Side-chain replacements in a nanobody against a Caudoviricetes structural protein

The target is a structural protein from unclassified Caudoviricetes, possibly a single domain of it: MSSLPEVKDALYSHLLTLWADKTPVVLDNEANNSEPAEWIRAVIIPLDGAQTTLGRRGNRKYTRAGTIIVSVFTKRGEGSAQADKWAEEIRGMFEGNRVGPAWFLECEVRSIGEDGSYYQVNVDCTFNYEEMK

The starting nanobody, numbered sequentially along its chain: QVQLVESGGGLVQAGGSLRLSCAASGYIDDDINIGWFRQAPGKEREGVAAMLREYGNSLYADSVKGRFTISRDKGKNTVYLQMDSLKPEDTATYYCAAYRIERGRLKILQWGQGTQVTVSS

Co-folded model of the target and the binder:
Amino acid sequence: MSSLPEVKDALYSHLLTLWADKTPVVLDNEANNSEPAEWIRAVIIPLDGAQTTLGRRGNRKYTRAGTIIVSVFTKRGEGSAQADKWAEEIRGMFEGNRVGPAWFLECEVRSIGEDGSYYQVNVDCTFNYEEMK
Amino acid sequence: QVQLVESGGGLVQAGGSLRLSCAASGYIDDDINIGWFRQAPGKEREGVAAMLREYGNSLYADSVKGRFTISRDKGKNTVYLQMDSLKPEDTATYYCAAYRIERGRLKILQWGQGTQVTVSS
């Protein structure tokens, strides 16, 4: 059973390991002082929806939900192919998988379009984890 | 300082199997991870599989899930990658690495020398 900080650490470690420094990565709204040609951003957002199982005190199971949103930024004006390829790779890291203490259902890939100097695609993946209190 | 020695690469026909080994020497903290990465010529480096020591679990790239298995010899400080049902697309130089996740960054402490895996059709 795990807390949100432990779950976040596991999900970010999973992403960082598999991404293998393919681009710069920015987590949790950290400042990005460079303008790389391509990069990704990841943010984990907890969702309301905790459930309490019927159990004895100290043995109650809570099922919690959250979303990891991974944003892919590629060079503006060069089409969508690289961003789409990377978005599908990121979807494969999470969708239907158990990642540490979390389990993932479906991911959604959403094209955001051009944003400033970049073309952007988001991968939104919803997960659950269990906490015992 | 940690040192990593890889072995087990080679030439194999599609559908075949290989087992890679990564022997680690030196001190390894509880937060140091050992993982396998690969890179084919003209391709991006990618993570293949890792044992996340702090979290006690294994992870895999989607492209190898169900075919590759990472494991650790508890007494020998050795991490293995069992590669089954190999495909020509698995052809690459395979590297093990000791790494840490620090402040949200992948920090490679040491790369292995690399071992070539070639899968013929």

All structures and binding outcomes here are computed predictions, and none has been measured.

1. Binder A50 grazes target T17, L59 rests against target H14, T17 and L18, and G104 skims target L16 and L27. Does binding improve with A to Q at position 50, L to Y at 59 and G to I at 104? Prediction: No, it declines sharply. The mutant has no reliable placement, so contacts cannot explain the loss.

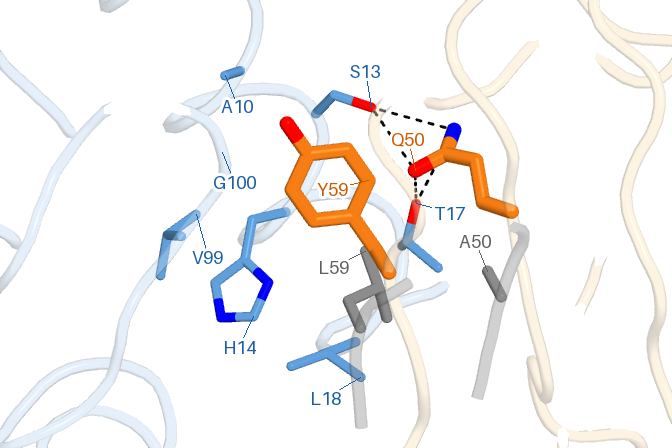
L to Y at 59 and A to Q at 50, old side chains gray and new orange, with target residues including H14, T17 and L18 in blue. Each close-up shows one of several predicted models, with close polar atoms joined by dashes; the text goes by what most predictions agree on, which may be fewer bonds.

2. Binder E54, in CDR2, has no lasting target contact. After E to K at position 54, is binding more or less avid? Prediction: More avid, it seems. K54 forms a salt bridge with target D9, and binder Y55 gains a hydrogen bond to the same residue. Reversing the charge probably suits this acidic neighbor. The mutant becomes the parent sequence.

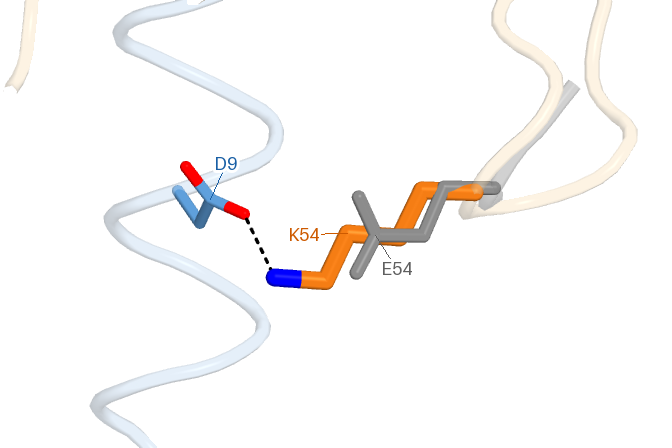
E to K at 54, with target D9.

3. Binder L52 brushes target S13 and T17, Y55 lies against target D9 and A10, and Y99 against target T17, the tyrosines hydrogen bonding to D9 and T17 respectively. Weaker or stronger: L to S at position 52, Y to R at 55 and Y to F at 99? Prediction: Much weaker. No dependable complex emerges, and the cause cannot be narrowed to one replacement.

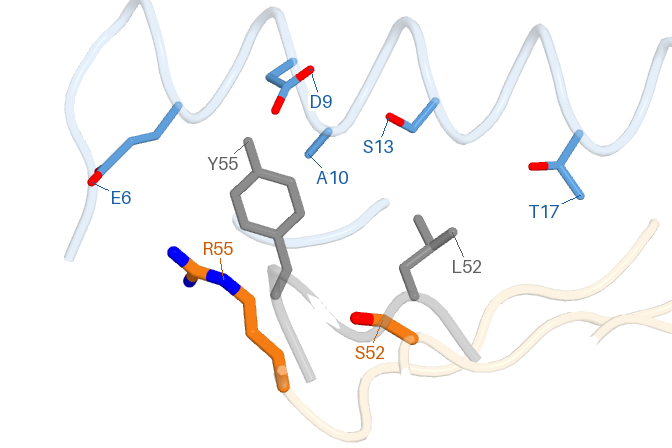
Y to R at 55 and L to S at 52, overlaid on the parent pose beside target D9, A10 and S13.

4. Binder N57 grazes target G100. In CDR3, Y99 bonds to target T17, I101 meets target S13 and L16, and L106 meets target A20 and D21. Better, worse or equivalent: N to S at position 57, Y to N at 99, I to Q at 101 and L to H at 106? Prediction: A far worse binder. Its placement is uncertain, perhaps because more polar side chains cover this surface poorly.

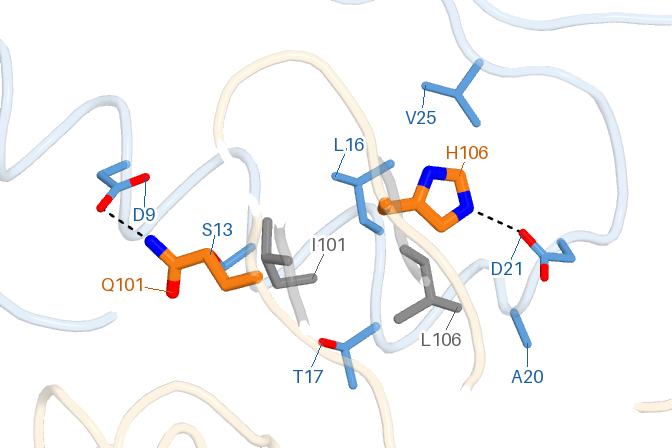
L to H at 106 and I to Q at 101, with target S13, L16, A20 and D21.

5. Binder L106 sits against target A20 and D21. Does L to I at position 106 improve on the parent sequence? Prediction: No, binding declines. I106 keeps both partners and adds target L16, while binder R105 gains a salt bridge with target D21. These contacts do not explain the decline, and added contacts evidently need not improve a prediction.

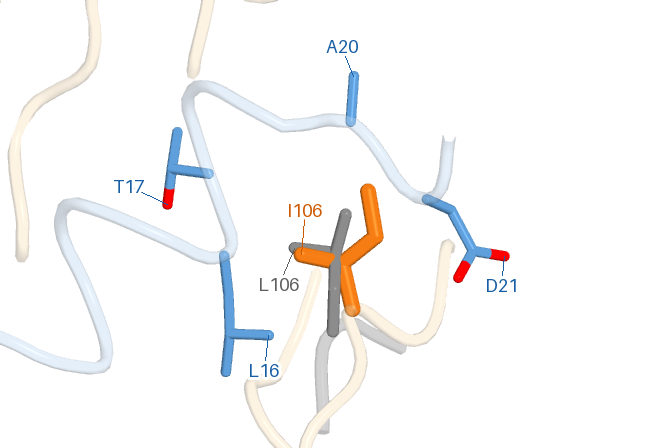
L to I at 106, with target L16, A20 and D21.

6. Binder A50 grazes target T17, Y99 bonds to it, L59 covers target H14, T17 and L18, and R105 skims target L16. After A to Y at position 50, L to K at 59, Y to S at 99 and R to K at 105, is binding more or less avid? Prediction: Far less avid, it seems. No convincing arrangement appears, possibly because so much changes around target T17.

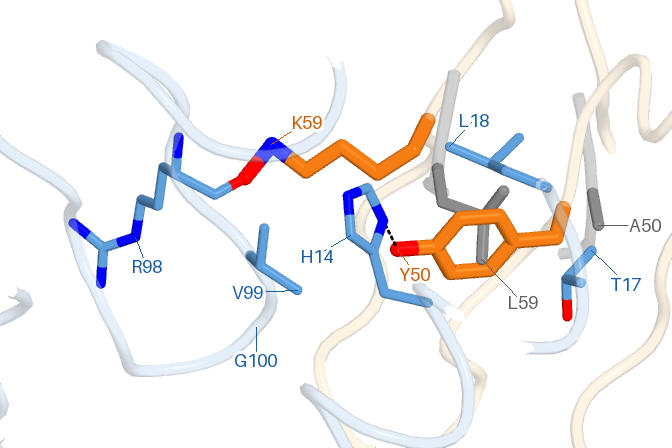
L to K at 59 and A to Y at 50, with target H14, T17 and L18.

7. Binder A50 only just reaches target T17. Weaker or stronger: A to D at position 50? Prediction: Much weaker. This replacement alone leaves the nanobody without a reliable placement. The site probably has room only for something small, which also fits the earlier glutamine and tyrosine mutants.

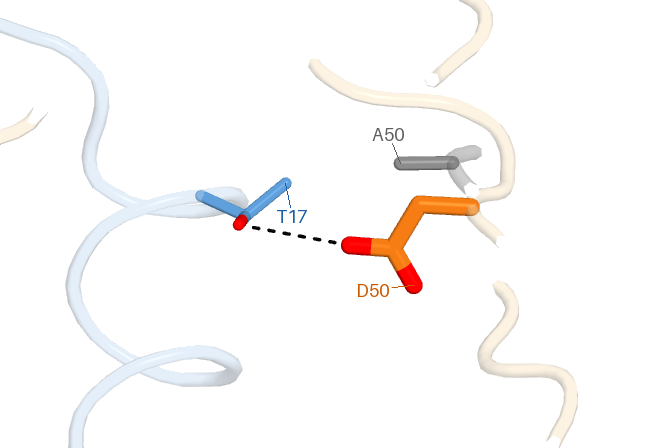
A to D at 50, with target T17.

8. Binder L59 covers target H14, T17 and L18, Y99 bonds to target T17, I101 meets target S13 and L16, and L106 meets target A20 and D21. Better, worse or equivalent: L to S at position 59, Y to F at 99, I to T at 101 and L to F at 106? Prediction: A far worse binder. S59 and T101 hydrogen bond to target H14 and S13 respectively, and F106 adds target L16. However, S59 gives up target T17 and L18, F99 lacks the bonding hydroxyl, and binder R45 loses its backbone bond to target K22. Those losses seem to outweigh the gains.

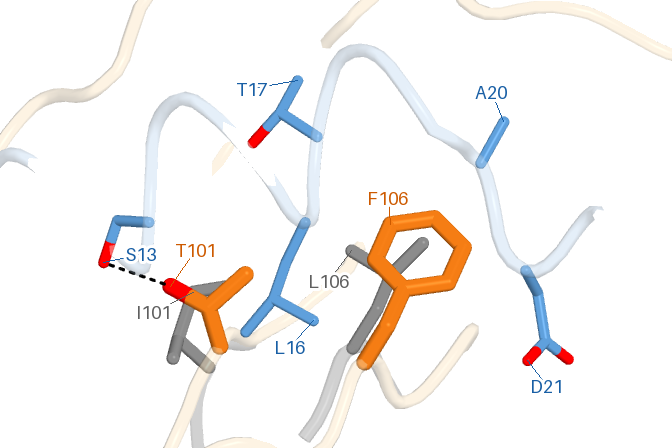
L to F at 106 and I to T at 101, with target S13, L16 and A20.

9. Binder N57 and R105 skim target G100 and L16 respectively, while L59 rests on target H14, T17 and L18. Does binding improve with N to Q at position 57, L to K at 59 and R to L at 105? Prediction: No, it declines steeply. The complex is unresolved, though burying a charge in place of leucine may be costly.

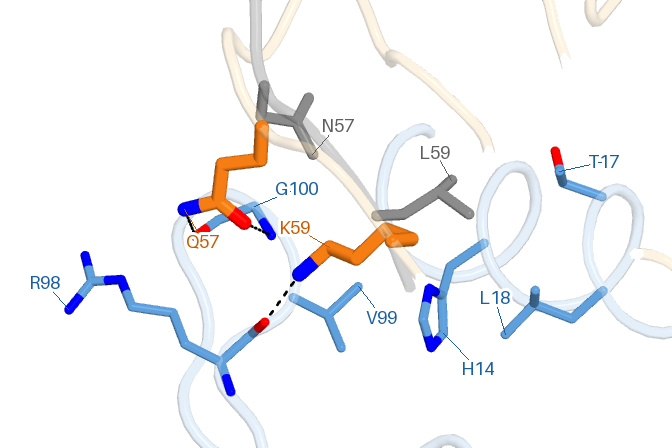
L to K at 59 and N to Q at 57, with target H14, L18 and G100.

10. Binder I34, in CDR1, has no lasting target contact. Y55 meets target D9 and A10, I101 meets target S13 and L16, and G104 skims target L16 and L27. After I to F at position 34, Y to F at 55, I to V at 101 and G to Y at 104, is binding more or less avid? Prediction: Less avid, it seems. Y104 reaches target L27 and E30, and F55 keeps its packing without the hydrogen bond. The shorter V101 loses target L16 and binder R45 loses its bond to target K22, either of which may contribute.

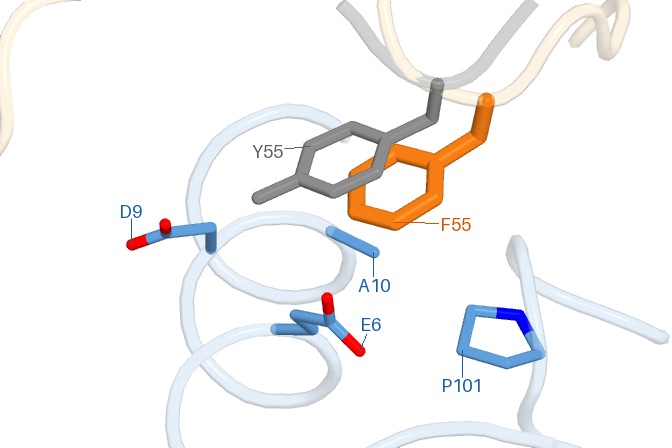
Y to F at 55, with target D9 and A10.

11. Binder Y55 touches target D9 and A10, L59 touches target H14, T17 and L18, and I101 touches target S13 and L16. Weaker or stronger: Y to S at position 55, L to Y at 59 and I to F at 101? Prediction: Much weaker. No trustworthy placement emerges, and the new rings might crowd the target helix.

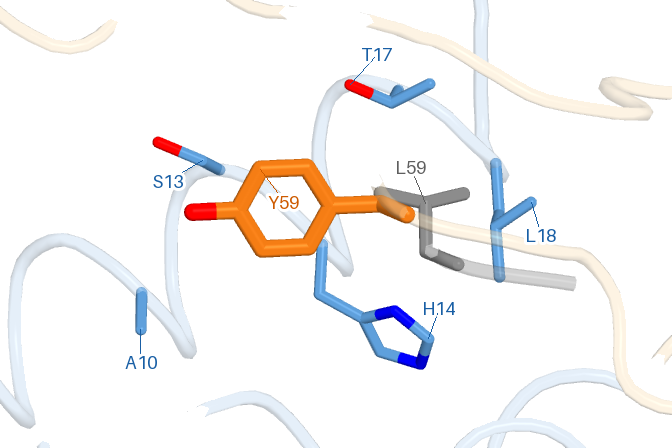
L to Y at 59, with target H14, T17 and L18.

12. Binder Y99 bonds to target T17, I101 rests on target S13 and L16, and R105 brushes target L16. Better, worse or equivalent: Y to L at position 99, I to V at 101 and R to T at 105? Prediction: A far worse binder. Its position is uncertain, perhaps because smaller CDR3 side chains fit the helix less snugly.

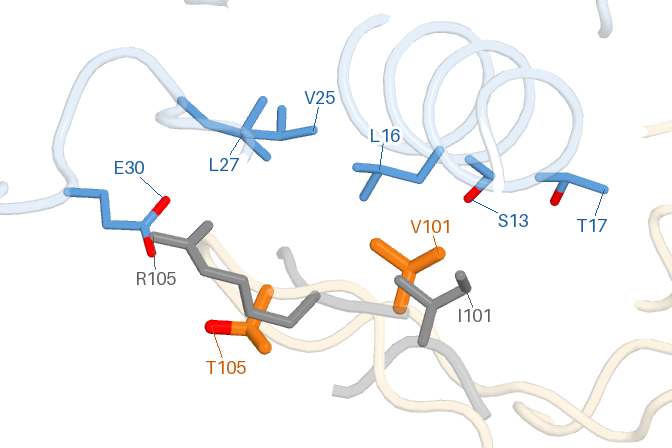
I to V at 101 and R to T at 105, with target S13, L16 and L27.

13. Binder L59, Y99 and I101 together cover target S13, H14, L16, T17 and L18. Does binding improve with L to I at position 59, Y to Q at 99 and I to V at 101? Prediction: No, it declines greatly. As with every earlier mutant lacking a ring at 99, no reliable complex appears. The ring may matter, although it never changes alone.

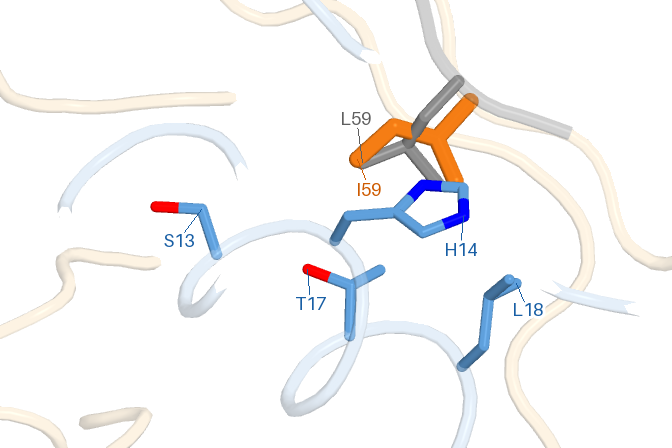
L to I at 59, with target H14, T17 and L18.

14. Binder A50 and R105 graze target T17 and L16 respectively, and L106 lies against target A20 and D21. After A to L at position 50, R to I at 105 and L to F at 106, is binding more or less avid? Prediction: Far less avid, it seems. The mutant finds no convincing fit, again consistent with limited room at 50.

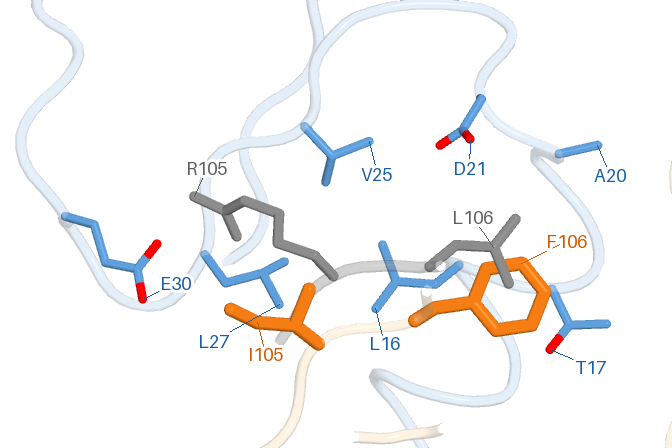
L to F at 106 and R to I at 105, overlaid on the parent pose beside target L16, A20 and D21.

15. Binder Y55 bonds to target D9 and touches target A10. N57 grazes target G100, G104 skims target L16 and L27, and R105 brushes target L16. Weaker or stronger: Y to F at position 55, N to D at 57, G to Y at 104 and R to K at 105? Prediction: Stronger. F55 retains its packing, Y104 settles against target L27, and D57 and K105 remain peripheral. Binder L106 shifts from target A20 and D21 to L16. Binder R45 gains a salt bridge with target D21 as binder E44 loses one with target K22. The ring at 104 may help, but mutant 10 shows that it is no guarantee, even with F55. All four replacements enter the parent sequence.

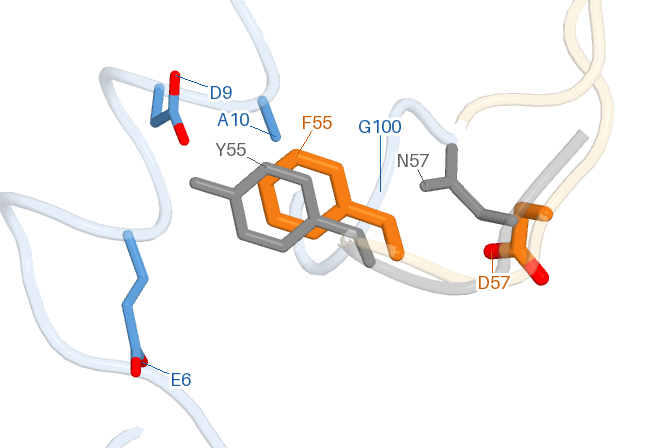
Y to F at 55 and N to D at 57, with target D9, A10 and G100.

16. Binder I32 and R53 have no lasting target contact, and D57 grazes target G100. Better, worse or equivalent: I to V at position 32, R to P at 53 and D to T at 57? Prediction: A better binder. None of the new residues holds a target contact, so the gain may be indirect. Proline could stiffen CDR2, and binder E44 no longer sits near the like charge of target E89. This mutant becomes the parent sequence.

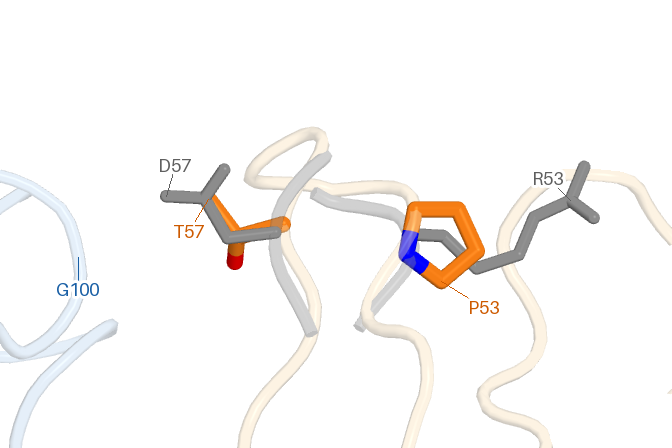
D to T at 57 and R to P at 53, with target G100.

17. Binder T57 has no lasting contact, Y99 bonds to target T17, and I101 meets target S13 and L16. Does binding improve with T to D at position 57, Y to F at 99 and I to V at 101? Prediction: No, it declines. D57 hydrogen bonds to the backbone of target G100. That apparently cannot offset losing the bond to target T17, the packing of 101 against target L16, and the salt bridge from binder R45 to target D21.

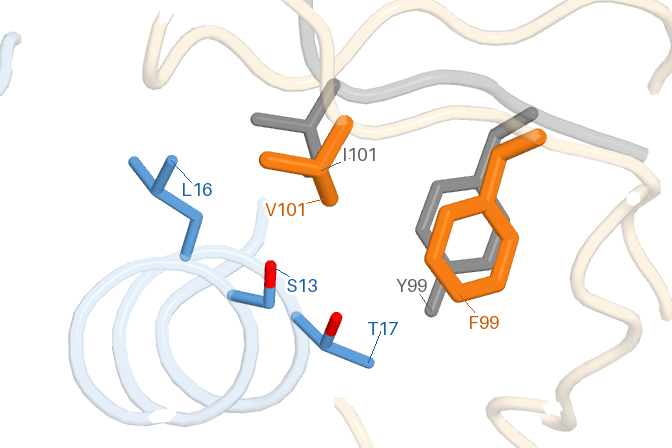
I to V at 101 and Y to F at 99, with target S13, L16 and T17.

18. Binder Y99 and I101 engage target S13, L16 and T17, while binder R100 and R103 have no lasting contacts. After Y to F at position 99, R to L at 100, I to V at 101 and R to N at 103, is binding more or less avid? Prediction: Less avid, it seems. L100 finds no partner, and N103 merely brushes target E30. The losses of mutant 17 recur, which suggests that the shared F99 and V101 pair is responsible without separating the two.

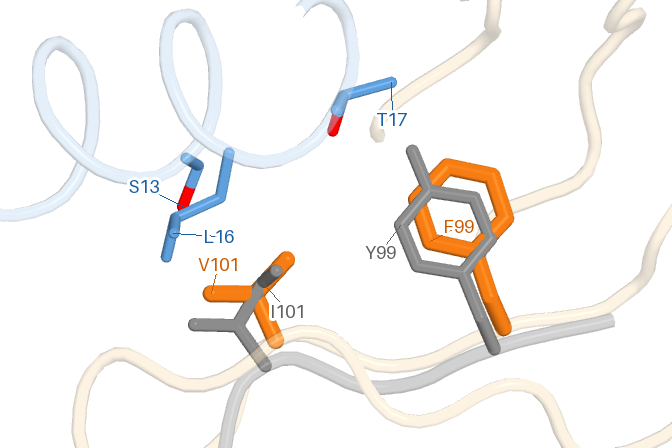
I to V at 101 and Y to F at 99, beside target S13, L16 and T17.

The best design is mutant 16, which combines V32, P53, K54, F55, T57, Y104 and K105. Its interface is confidently modelled, and it is predicted to bind far better than the start.

Its sequence: QVQLVESGGGLVQAGGSLRLSCAASGYIDDDVNIGWFRQAPGKEREGVAAMLPKFGTSLYADSVKGRFTISRDKGKNTVYLQMDSLKPEDTATYYCAAYRIERYKLKILQWGQGTQVTVSS

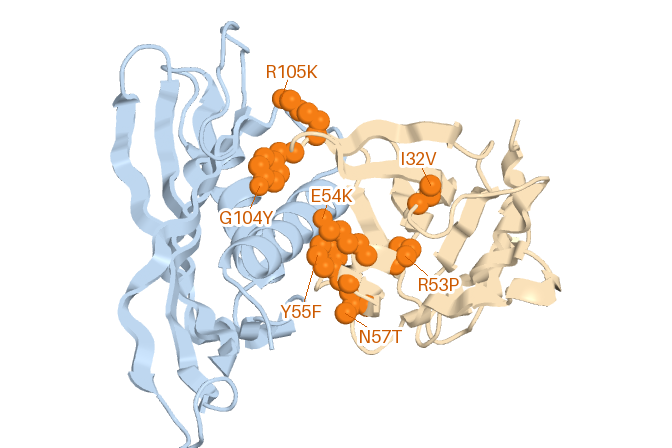
The whole final complex, with the target pale blue, the binder pale orange and side chains that differ from the start as orange spheres.

The predictions favor a binder that closely follows the target helix from D9 to L18. They favor a positive side chain at binder 54 facing target D9, the only gain traced to a single replacement, and a ring at 55 over target D9 and A10. Binder L59 covers target H14, T17 and L18, Y99 offers target T17 a ring and a hydroxyl, and I101 spans target S13 and L16. Binder Y104 lies against target Y12 and L27, and L106 against target L16 and A20. The unchanged framework also contributes, including binder F37 on target T17 and A20, and binder R45 paired with target D21.

The predictions disfavor aspartate, and probably any bulky residue, at binder 50, as well as isoleucine at 106. On the less direct evidence of combined replacements, they also favor leaving binder L59, Y99 and I101 as they are.